# Minibinder contacts with a Heyndrickxia RNA 2',3'-cyclic phosphodiesterase

The site on this RNA 2',3'-cyclic phosphodiesterase from Heyndrickxia posed a problem of mixed chemistry. Arginines and lysines lay alongside histidines and exposed hydrophobic side chains, so a binder had to accommodate positive charge, hydrogen-bonding rings and nonpolar surface within one footprint.

Target sequence: MANHYFYAVLLPEAFKQKLQQATAGLKGSLPFKRWVHRDDLHITLAFLGAAEEAQLEKANRLIADQIGAFHVLPLVFDHFGTFGKKDEPRVLFAGIQESPPLSDLETMVAGCCLEAGFSLDRRPFHPHMTLARKWDGDRPFADGMLDAFSPEPVPFSADRIVLYRTNLHQTPKYEIVQSFRLADAQNLK

Starting 67-residue minibinder: MDREFTEEEKELLRRARELLRNFPREQAQSFLRSFRELLRSRRGESEESALELFEKFVDRLDDYRYR

Modelled complex:
């Protein structure tokens, strides 16, 4: 079986618990066909698809060499949104406040993957955490349905990125096969 | 490797090719290869239907599409 791989921000366990609490009302009110397992929640940095071991090893080595320049990320979950057709969305997501350090990290990871020989999606980075897939309601989805669930902002700190391997025959479907620790937030000036 | 697909599986492969029409060629071929392999792994003792596997394949396309 061809495995697919992607790099992602690892979500802290305490934050995943808060996210599940914030989404409990959504899950009871918005009929999406599939809800993402707690252990599969993440922020994708780079989608690789099928990969040869030598390319993965090179990308991992390049990231390991550069990760020390990146610090623990202060992030804020503050909204819900959808992707896909407005009246029949494919994805329900939890959104992140704009974070230049996260964008810089994504740029570094993408650069390492390109140097290792991967072809990457060049579209703008829109960091998010997928919560559910495929609208399954009897009535069309409407943006106003999310307004009733607008969350209080939830700050969190992410201290690692990971390489996930996907196994579509299991749930949770993502397995960590490499991990990279971000440097502690320090006043290095 | 070249095991015949059922008529249902052939239809789902046709739908997969249509969904991949606007993807870059290398990515489209990688996704399609993965889906063929996923369908073949369903064989015999698999409890997942071909449609269920197709929906998982589409979810993976969405992960790529909506990055």
């Amino acid at each position: 079986m061809a495995n697919h791989y992607f790099y992602a921000v690892l979500l802290p366990e305490a934050f995943k618990q808060k996210l599940q609490q914030a989404t409990a009302g959504l899950k009871g009110s918005l009929p999406f066909k599939r809800w993402v397992h707690r252990d599969d929640l993440h922020i994708t940095l780079a989608f690789l698809g099928a990969a040869e071991e030598a390319q993965l090893e090179k990308a991992n080595r390049l990231i390991a060499d550069q990760i020390g320049a990146f610090h623990v990320l202060p992030l804020v979950f503050d909204h819900f949104g959808t992707f896909g057709k407005k009246d029949e969305p494919r994805v329900l997501f939890a959104g992140i406040q704009e974070s230049p350090p996260l964008s810089d990290l994504e740029t570094m990871v993408a650069g390492c993957c390109l140097e290792a020989g991967f072809s990457l999606d060049r579209r703008p980075f829109h960091p998010h955490m997928t919560l559910a897939r495929k609208w399954d309601g009897d009535r069309p989805f409407a943006d106003g349905m999310l307004d009733a669930f607008s969350p209080e902002p939830v700050p969190f700190s992410a201290d690692r990125i990971v390489l996930y391997r996907t196994n579509l025959h299991q749930t949770p479907k993502y397995e960590i096969v490499q991990s990279f620790r971000l440097a502690d937030a320090q006043n290095l000036k | 490797m070249d095991r015949e697909f059922t008529e249902e599986e052939k239809e789902l492969l046709r739908r997969a090719r249509e969904l991949l029409r606007n993807f870059p060629r290398e990515q489209a071929q990688s996704f399609l290869r993965s889906f063929r392999e996923l369908l073949r792994s369903r064989r015999g003792e698999s409890e997942e239907s071909a449609l269920e596997l197709f929906e998982k394949f589409v979810d993976r396309l969405d992960d790529y599409r909506y990055r």

All structures and changes in binding described here came from computer prediction, with no laboratory measurement. The binder met the target mainly through helix 2, helix 3 and a short C-terminal tail. Each design carried one replacement and was compared with the reference, the best design up to that point, which was initially the starting sequence.

## Helix 2 and the C-terminal end

G44E was classified as neutral for predicted affinity. Neither Gly44, in the binder's helix 2, nor the glutamate replacing it made lasting contact with the target, so the added charge had no partner there. The binder's distant tail lost some interactions, including the salt bridge from Arg67 to target Glu106, at no evident cost.

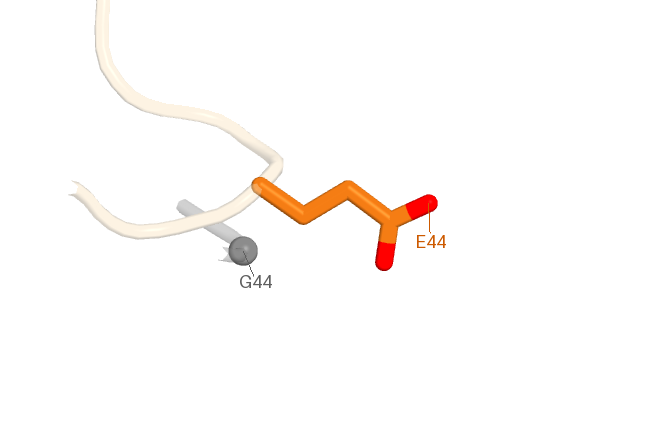
Close-up of G44E, with the old residue in gray and the new one in orange; target residues, blue in these close-ups, are too distant to appear. Here and below, any dashes link polar atoms that lie close in one sampled model; a bond that most other predictions lack is treated as absent in the text.

The R65S variant's predicted affinity for the target was maintained. Binder Arg65, at the end of helix 3, hydrogen-bonded to target Arg123 through its backbone, and serine did the same. A main-chain bond can survive a change of side chain, which probably explained the tolerance.

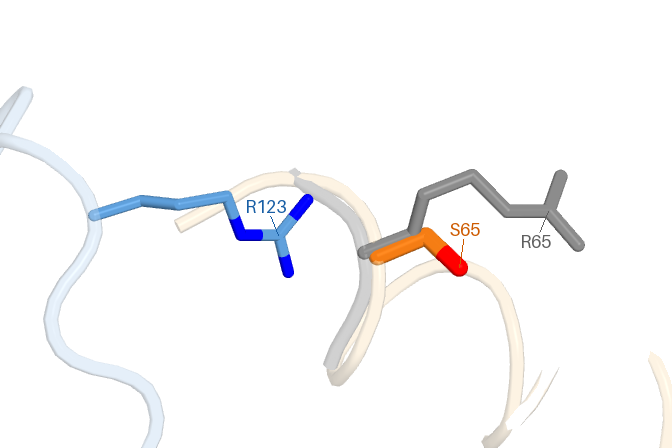
Close-up of R65S with target Arg123.

With E37L, the binder was predicted to hold the target just as firmly. Glu37 in helix 2 had only grazed target Met1 and Ala2, whereas leucine rested against Ala2. A small nonpolar contact at the target's N-terminus apparently added too little to matter.

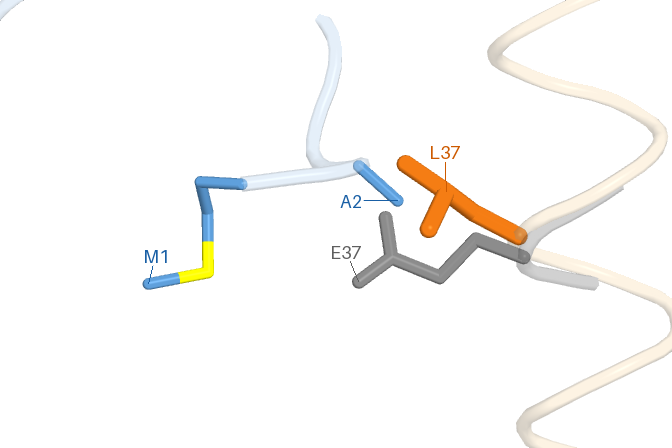
Close-up of E37L with target Met1 and Ala2.

R67Y fell into the affinity-neutral class in the predictions. The binder's terminal Arg67 had formed a salt bridge with target Glu106 and lain against Asp121 and Phe125. Tyrosine gave up the bridge and settled against target Thr44, Ala46, Phe47 and Asp121. Either the new packing offset the lost charge pair, or this position contributed little in both forms. The starting design remained the reference.

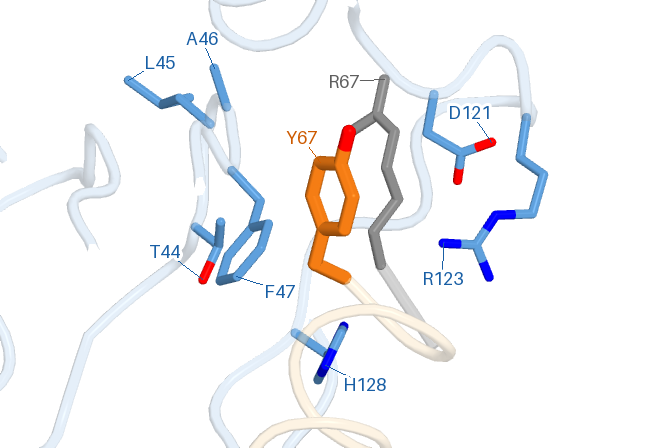
Close-up of R67Y with target residues including Thr44, Ala46, Phe47 and Asp121.

## The His4 and His169 surfaces and outlying loops

The S34L variant's predicted affinity increased. Binder Ser34, in helix 2, had both touched and hydrogen-bonded to target His4. Leucine could not make the bond but kept the contact, offering the ring a larger nonpolar surface in a side chain well suited to a helix. Binder Arg60 also shifted, leaving His4 and meeting target Thr166. The gain suggested that hydrophobic cover around His4 was worth more than the hydrogen bonds given up. S34L was carried forward as the new reference.

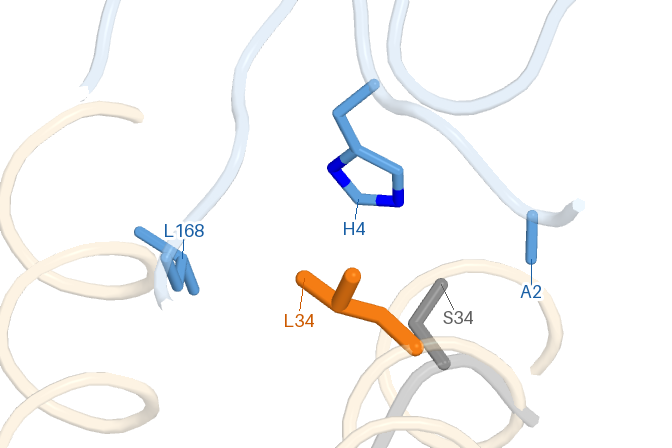
Close-up of S34L with target Ala2, His4 and Leu168.

With T6N, the modelled hold on the target was unchanged. Position 6 lay in a loop near the binder's N-terminus, where neither threonine nor asparagine engaged the target. The exchange of one small polar residue for another was not kept.

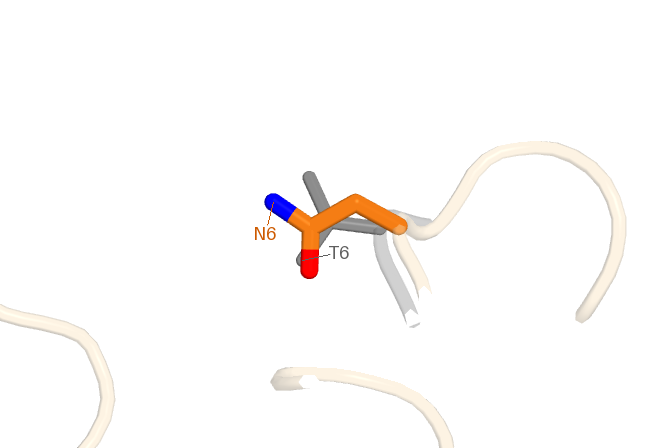
Close-up of T6N, with no target residue near enough to be drawn.

S41Y was classified as strongly affinity-reducing in the predictions. Binder Ser41, in helix 2, had sat against target His169 and hydrogen-bonded to it. The tyrosine variant could not be placed reliably on the target, so its contacts were unknown. Tyrosine also has a hydroxyl, but carries it at the far end of a bulky ring, and it plausibly did not fit where serine approached so closely.

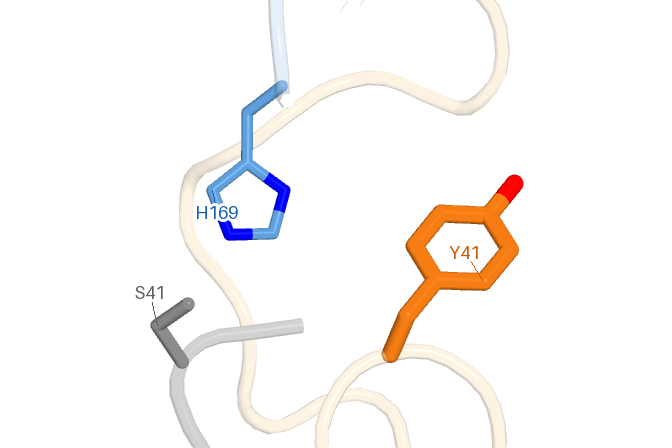
Close-up of S41Y, laid onto the pose of the reference, with target His169.

The F31L variant's computed affinity stayed about the same. Binder Phe31, in helix 2, had leaned on target His4 and Phe47, while the smaller leucine made no persistent contact. Losing this aromatic packing might have been expected to hurt, and the contacts did not explain why it did not. The reference kept its phenylalanine.

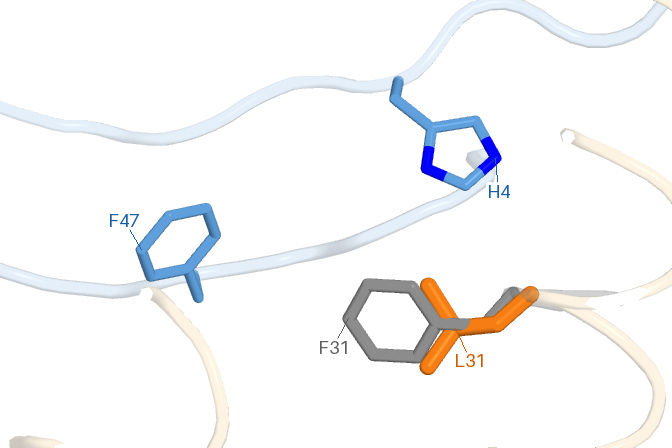
Close-up of F31L with target His4 and Phe47.

With S30P, the binder was predicted to hold the target far less firmly. In the reference, binder Ser30 hydrogen-bonded to target His4 and to the backbone of Ala50, but proline only brushed those residues. Proline lacks both the hydroxyl and the backbone NH, and it tends to distort a helix. The lost bonds, a disturbed helix 2, or both could have been responsible.

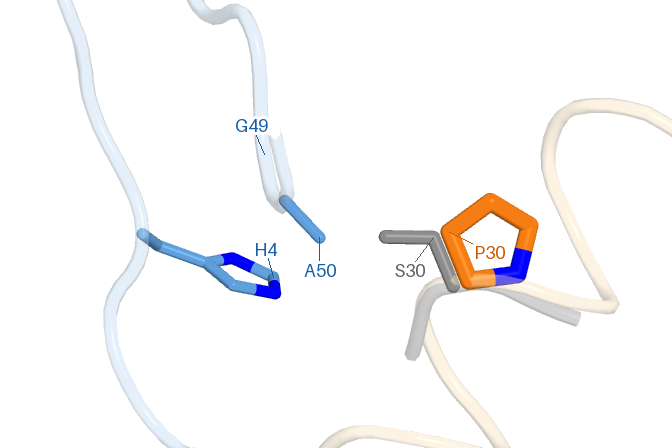
Close-up of S30P with target His4, Gly49 and Ala50.

## The tail and the Leu168–His169 loop

R67S was computed to be affinity-neutral. Serine at the binder's C-terminus lost the arginine's salt bridge to target Glu106 and its packing against Asp121 and Phe125, leaving only glancing contacts with Thr44, Phe47, Asp121 and His128. Since arginine, tyrosine and serine all fared alike, the simplest reading was that this side chain contributed little.

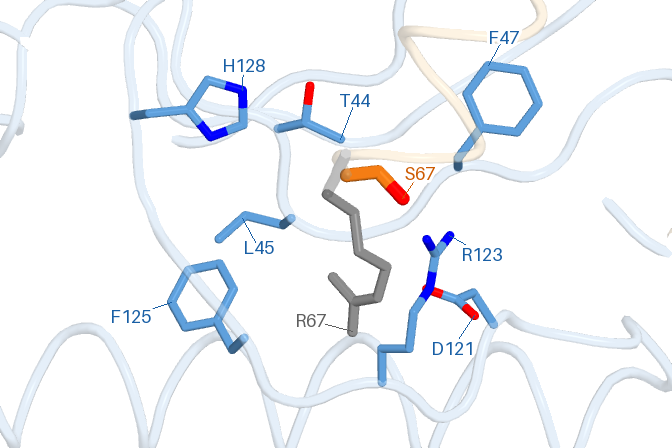
Close-up of R67S with target residues including Thr44, Phe47, Asp121, Phe125 and His128.

The L38V variant's predicted affinity was essentially unaltered. Binder Leu38, in helix 2, had covered target Leu168 and His169. The shorter valine still reached Leu168, and its backbone hydrogen-bonded to His169. Nearby, binder Lys56 gained hydrogen bonds to target Thr171 and the backbone of Gln170, while binder Glu48 lost its bond to His169. These rearrangements may have roughly cancelled, and leucine was retained.

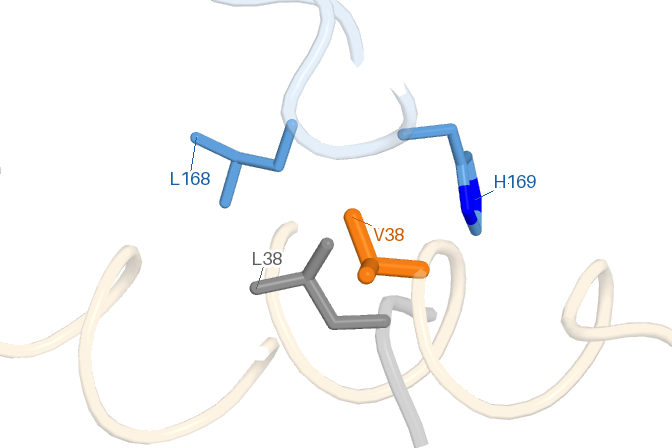
Close-up of L38V with target Leu168 and His169.

With S46G, the binder's expected grip on the target stayed level. Ser46, in the binder loop between helices 2 and 3, had only skimmed target His169, and glycine made no regular contact. There was apparently little to lose, and the reference still carried S34L alone.

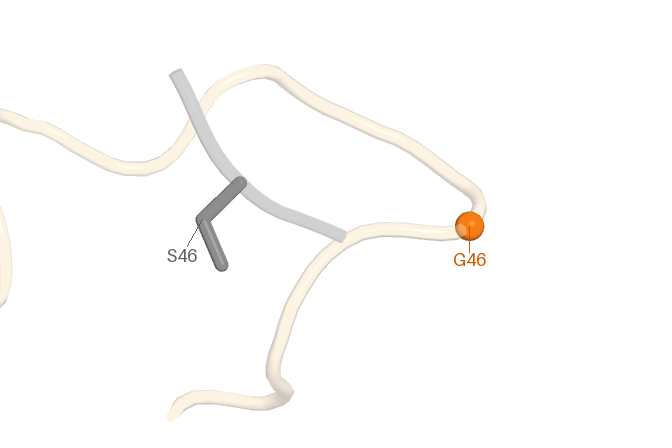
Close-up of S46G, with the old binder laid onto the new pose and no target residue near enough to be drawn.

## The target-facing side of helix 3

R60M was classified as enhancing predicted affinity. In the reference, binder Arg60 lay against target Phe47 and Thr166 and hydrogen-bonded to the threonine. Methionine gave up that bond and the Phe47 contact, and fitted among target His4, Thr166 and Leu168. A flexible, uncharged chain probably suited this partly nonpolar surface better than a guanidinium group, which is costly to remove from water and had no salt bridge with the target. R60M was kept, and S34L+R60M became the reference.

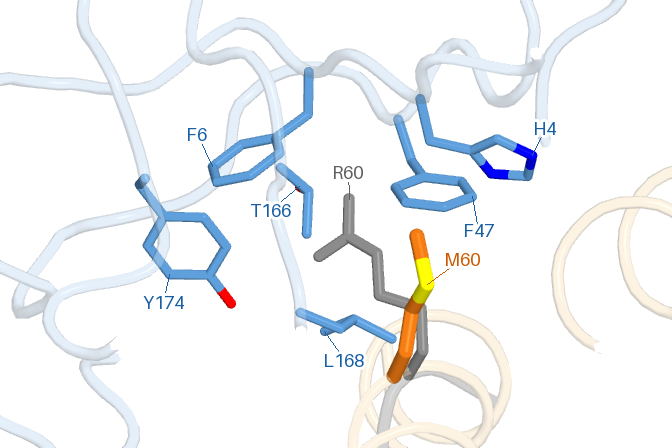
Close-up of R60M with target residues including His4, Phe47, Thr166 and Leu168.

The K56F variant's predicted affinity decreased sharply. Binder Lys56 had donated a hydrogen bond to the backbone of target Leu168. Phenylalanine touched Leu168 but could not supply that bond, and target His169 lost its contacts with binder Leu38, Ser41 and Leu53. The rigid ring seemed to unsettle the fit of this whole target loop, so a hydrophobic neighbor was not reason enough for a hydrophobic replacement.

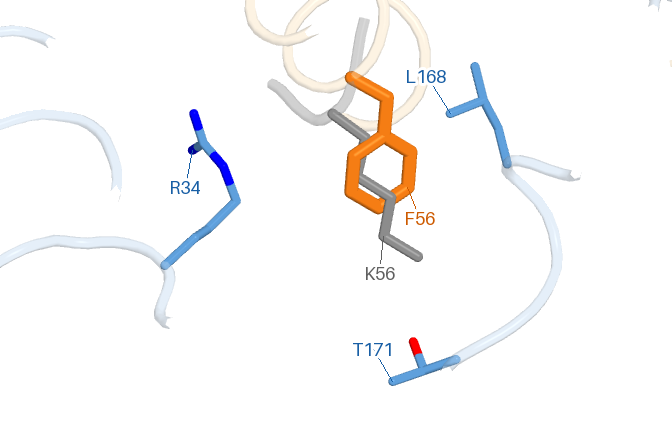
Close-up of K56F with target Arg34, Leu168 and Thr171.

With D63T, the modelled binder held the target much more weakly. Binder Asp63 had formed a salt bridge with target Arg133 and a hydrogen bond with Tyr174. Threonine, uncharged and less suited to a helix, came only into marginal contact with these residues and with Thr44 and Phe47. The binder's tail gained contacts with target Val91, Arg123 and His126, but they evidently could not make up for the missing carboxylate.

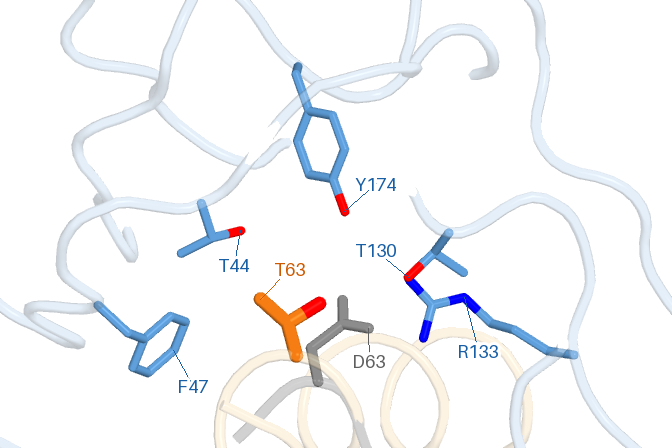
Close-up of D63T with target Thr44, Phe47, Thr130, Arg133 and Tyr174.

D59Q was classified as markedly reducing predicted affinity. Binder Asp59 had made salt bridges with target Arg34 and Arg90, and its backbone hydrogen-bonded to Arg133. Glutamine lay against Arg34 and Arg133 but kept none of those bonds, and the bridge from binder Glu55 to target Lys134 also disappeared. A longer, neutral amide was apparently a poor substitute for negative charge amid this arginine cluster.

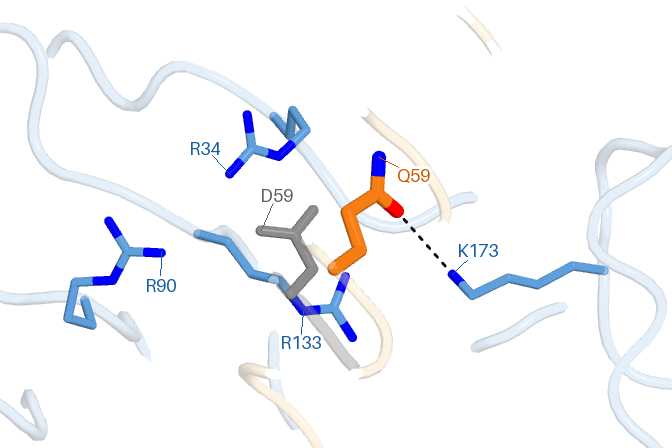
Close-up of D59Q with target Arg34, Arg90, Arg133 and Lys173.

## The complete interface

The best design overall was S34L+R60M. Its predicted binding was far better than that of the starting design, and its interface was modelled with confidence.

Final sequence: MDREFTEEEKELLRRARELLRNFPREQAQSFLRLFRELLRSRRGESEESALELFEKFVDMLDDYRYR

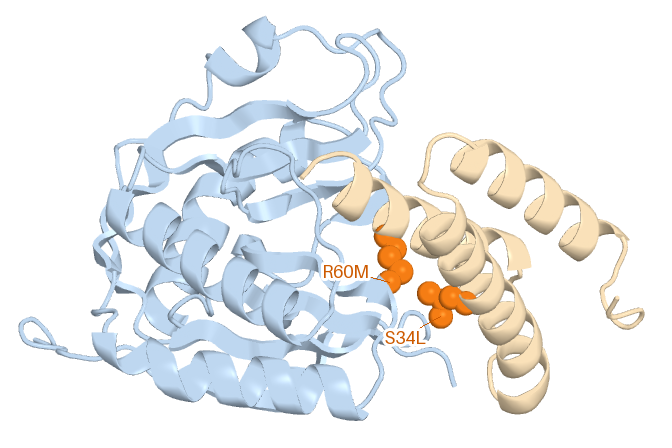
The final complex, with the target in pale blue, the binder in pale orange and the replaced side chains, Leu34 and Met60, as orange spheres.

The predictions favored a binder with an acidic face next to a compact hydrophobic patch. Binder Asp59 and Asp63 supplied carboxylates to target Arg34, Arg90 and Arg133, and the neutral replacement tried at each was costly. Binder Glu55 and Asp62 added further salt bridges, though neither was varied. Aliphatic or similarly nonpolar side chains were favored at binder positions 34 and 60, where leucine and methionine covered target His4 and the surface from Ala2 to Thr166 and Leu168.

At the target's Leu168–His169 loop, the predictions favored a small hydrogen-bonding residue at binder position 41 and a slender donor such as lysine at 56, with either leucine or valine at 38. Binder positions 6, 31, 37, 44, 46, 65 and 67 tolerated the replacements tried without a predicted gain. The changes to avoid were bulky aromatics at 41 or 56, proline at 30 in helix 2, and loss of the negative charge at 59 or 63.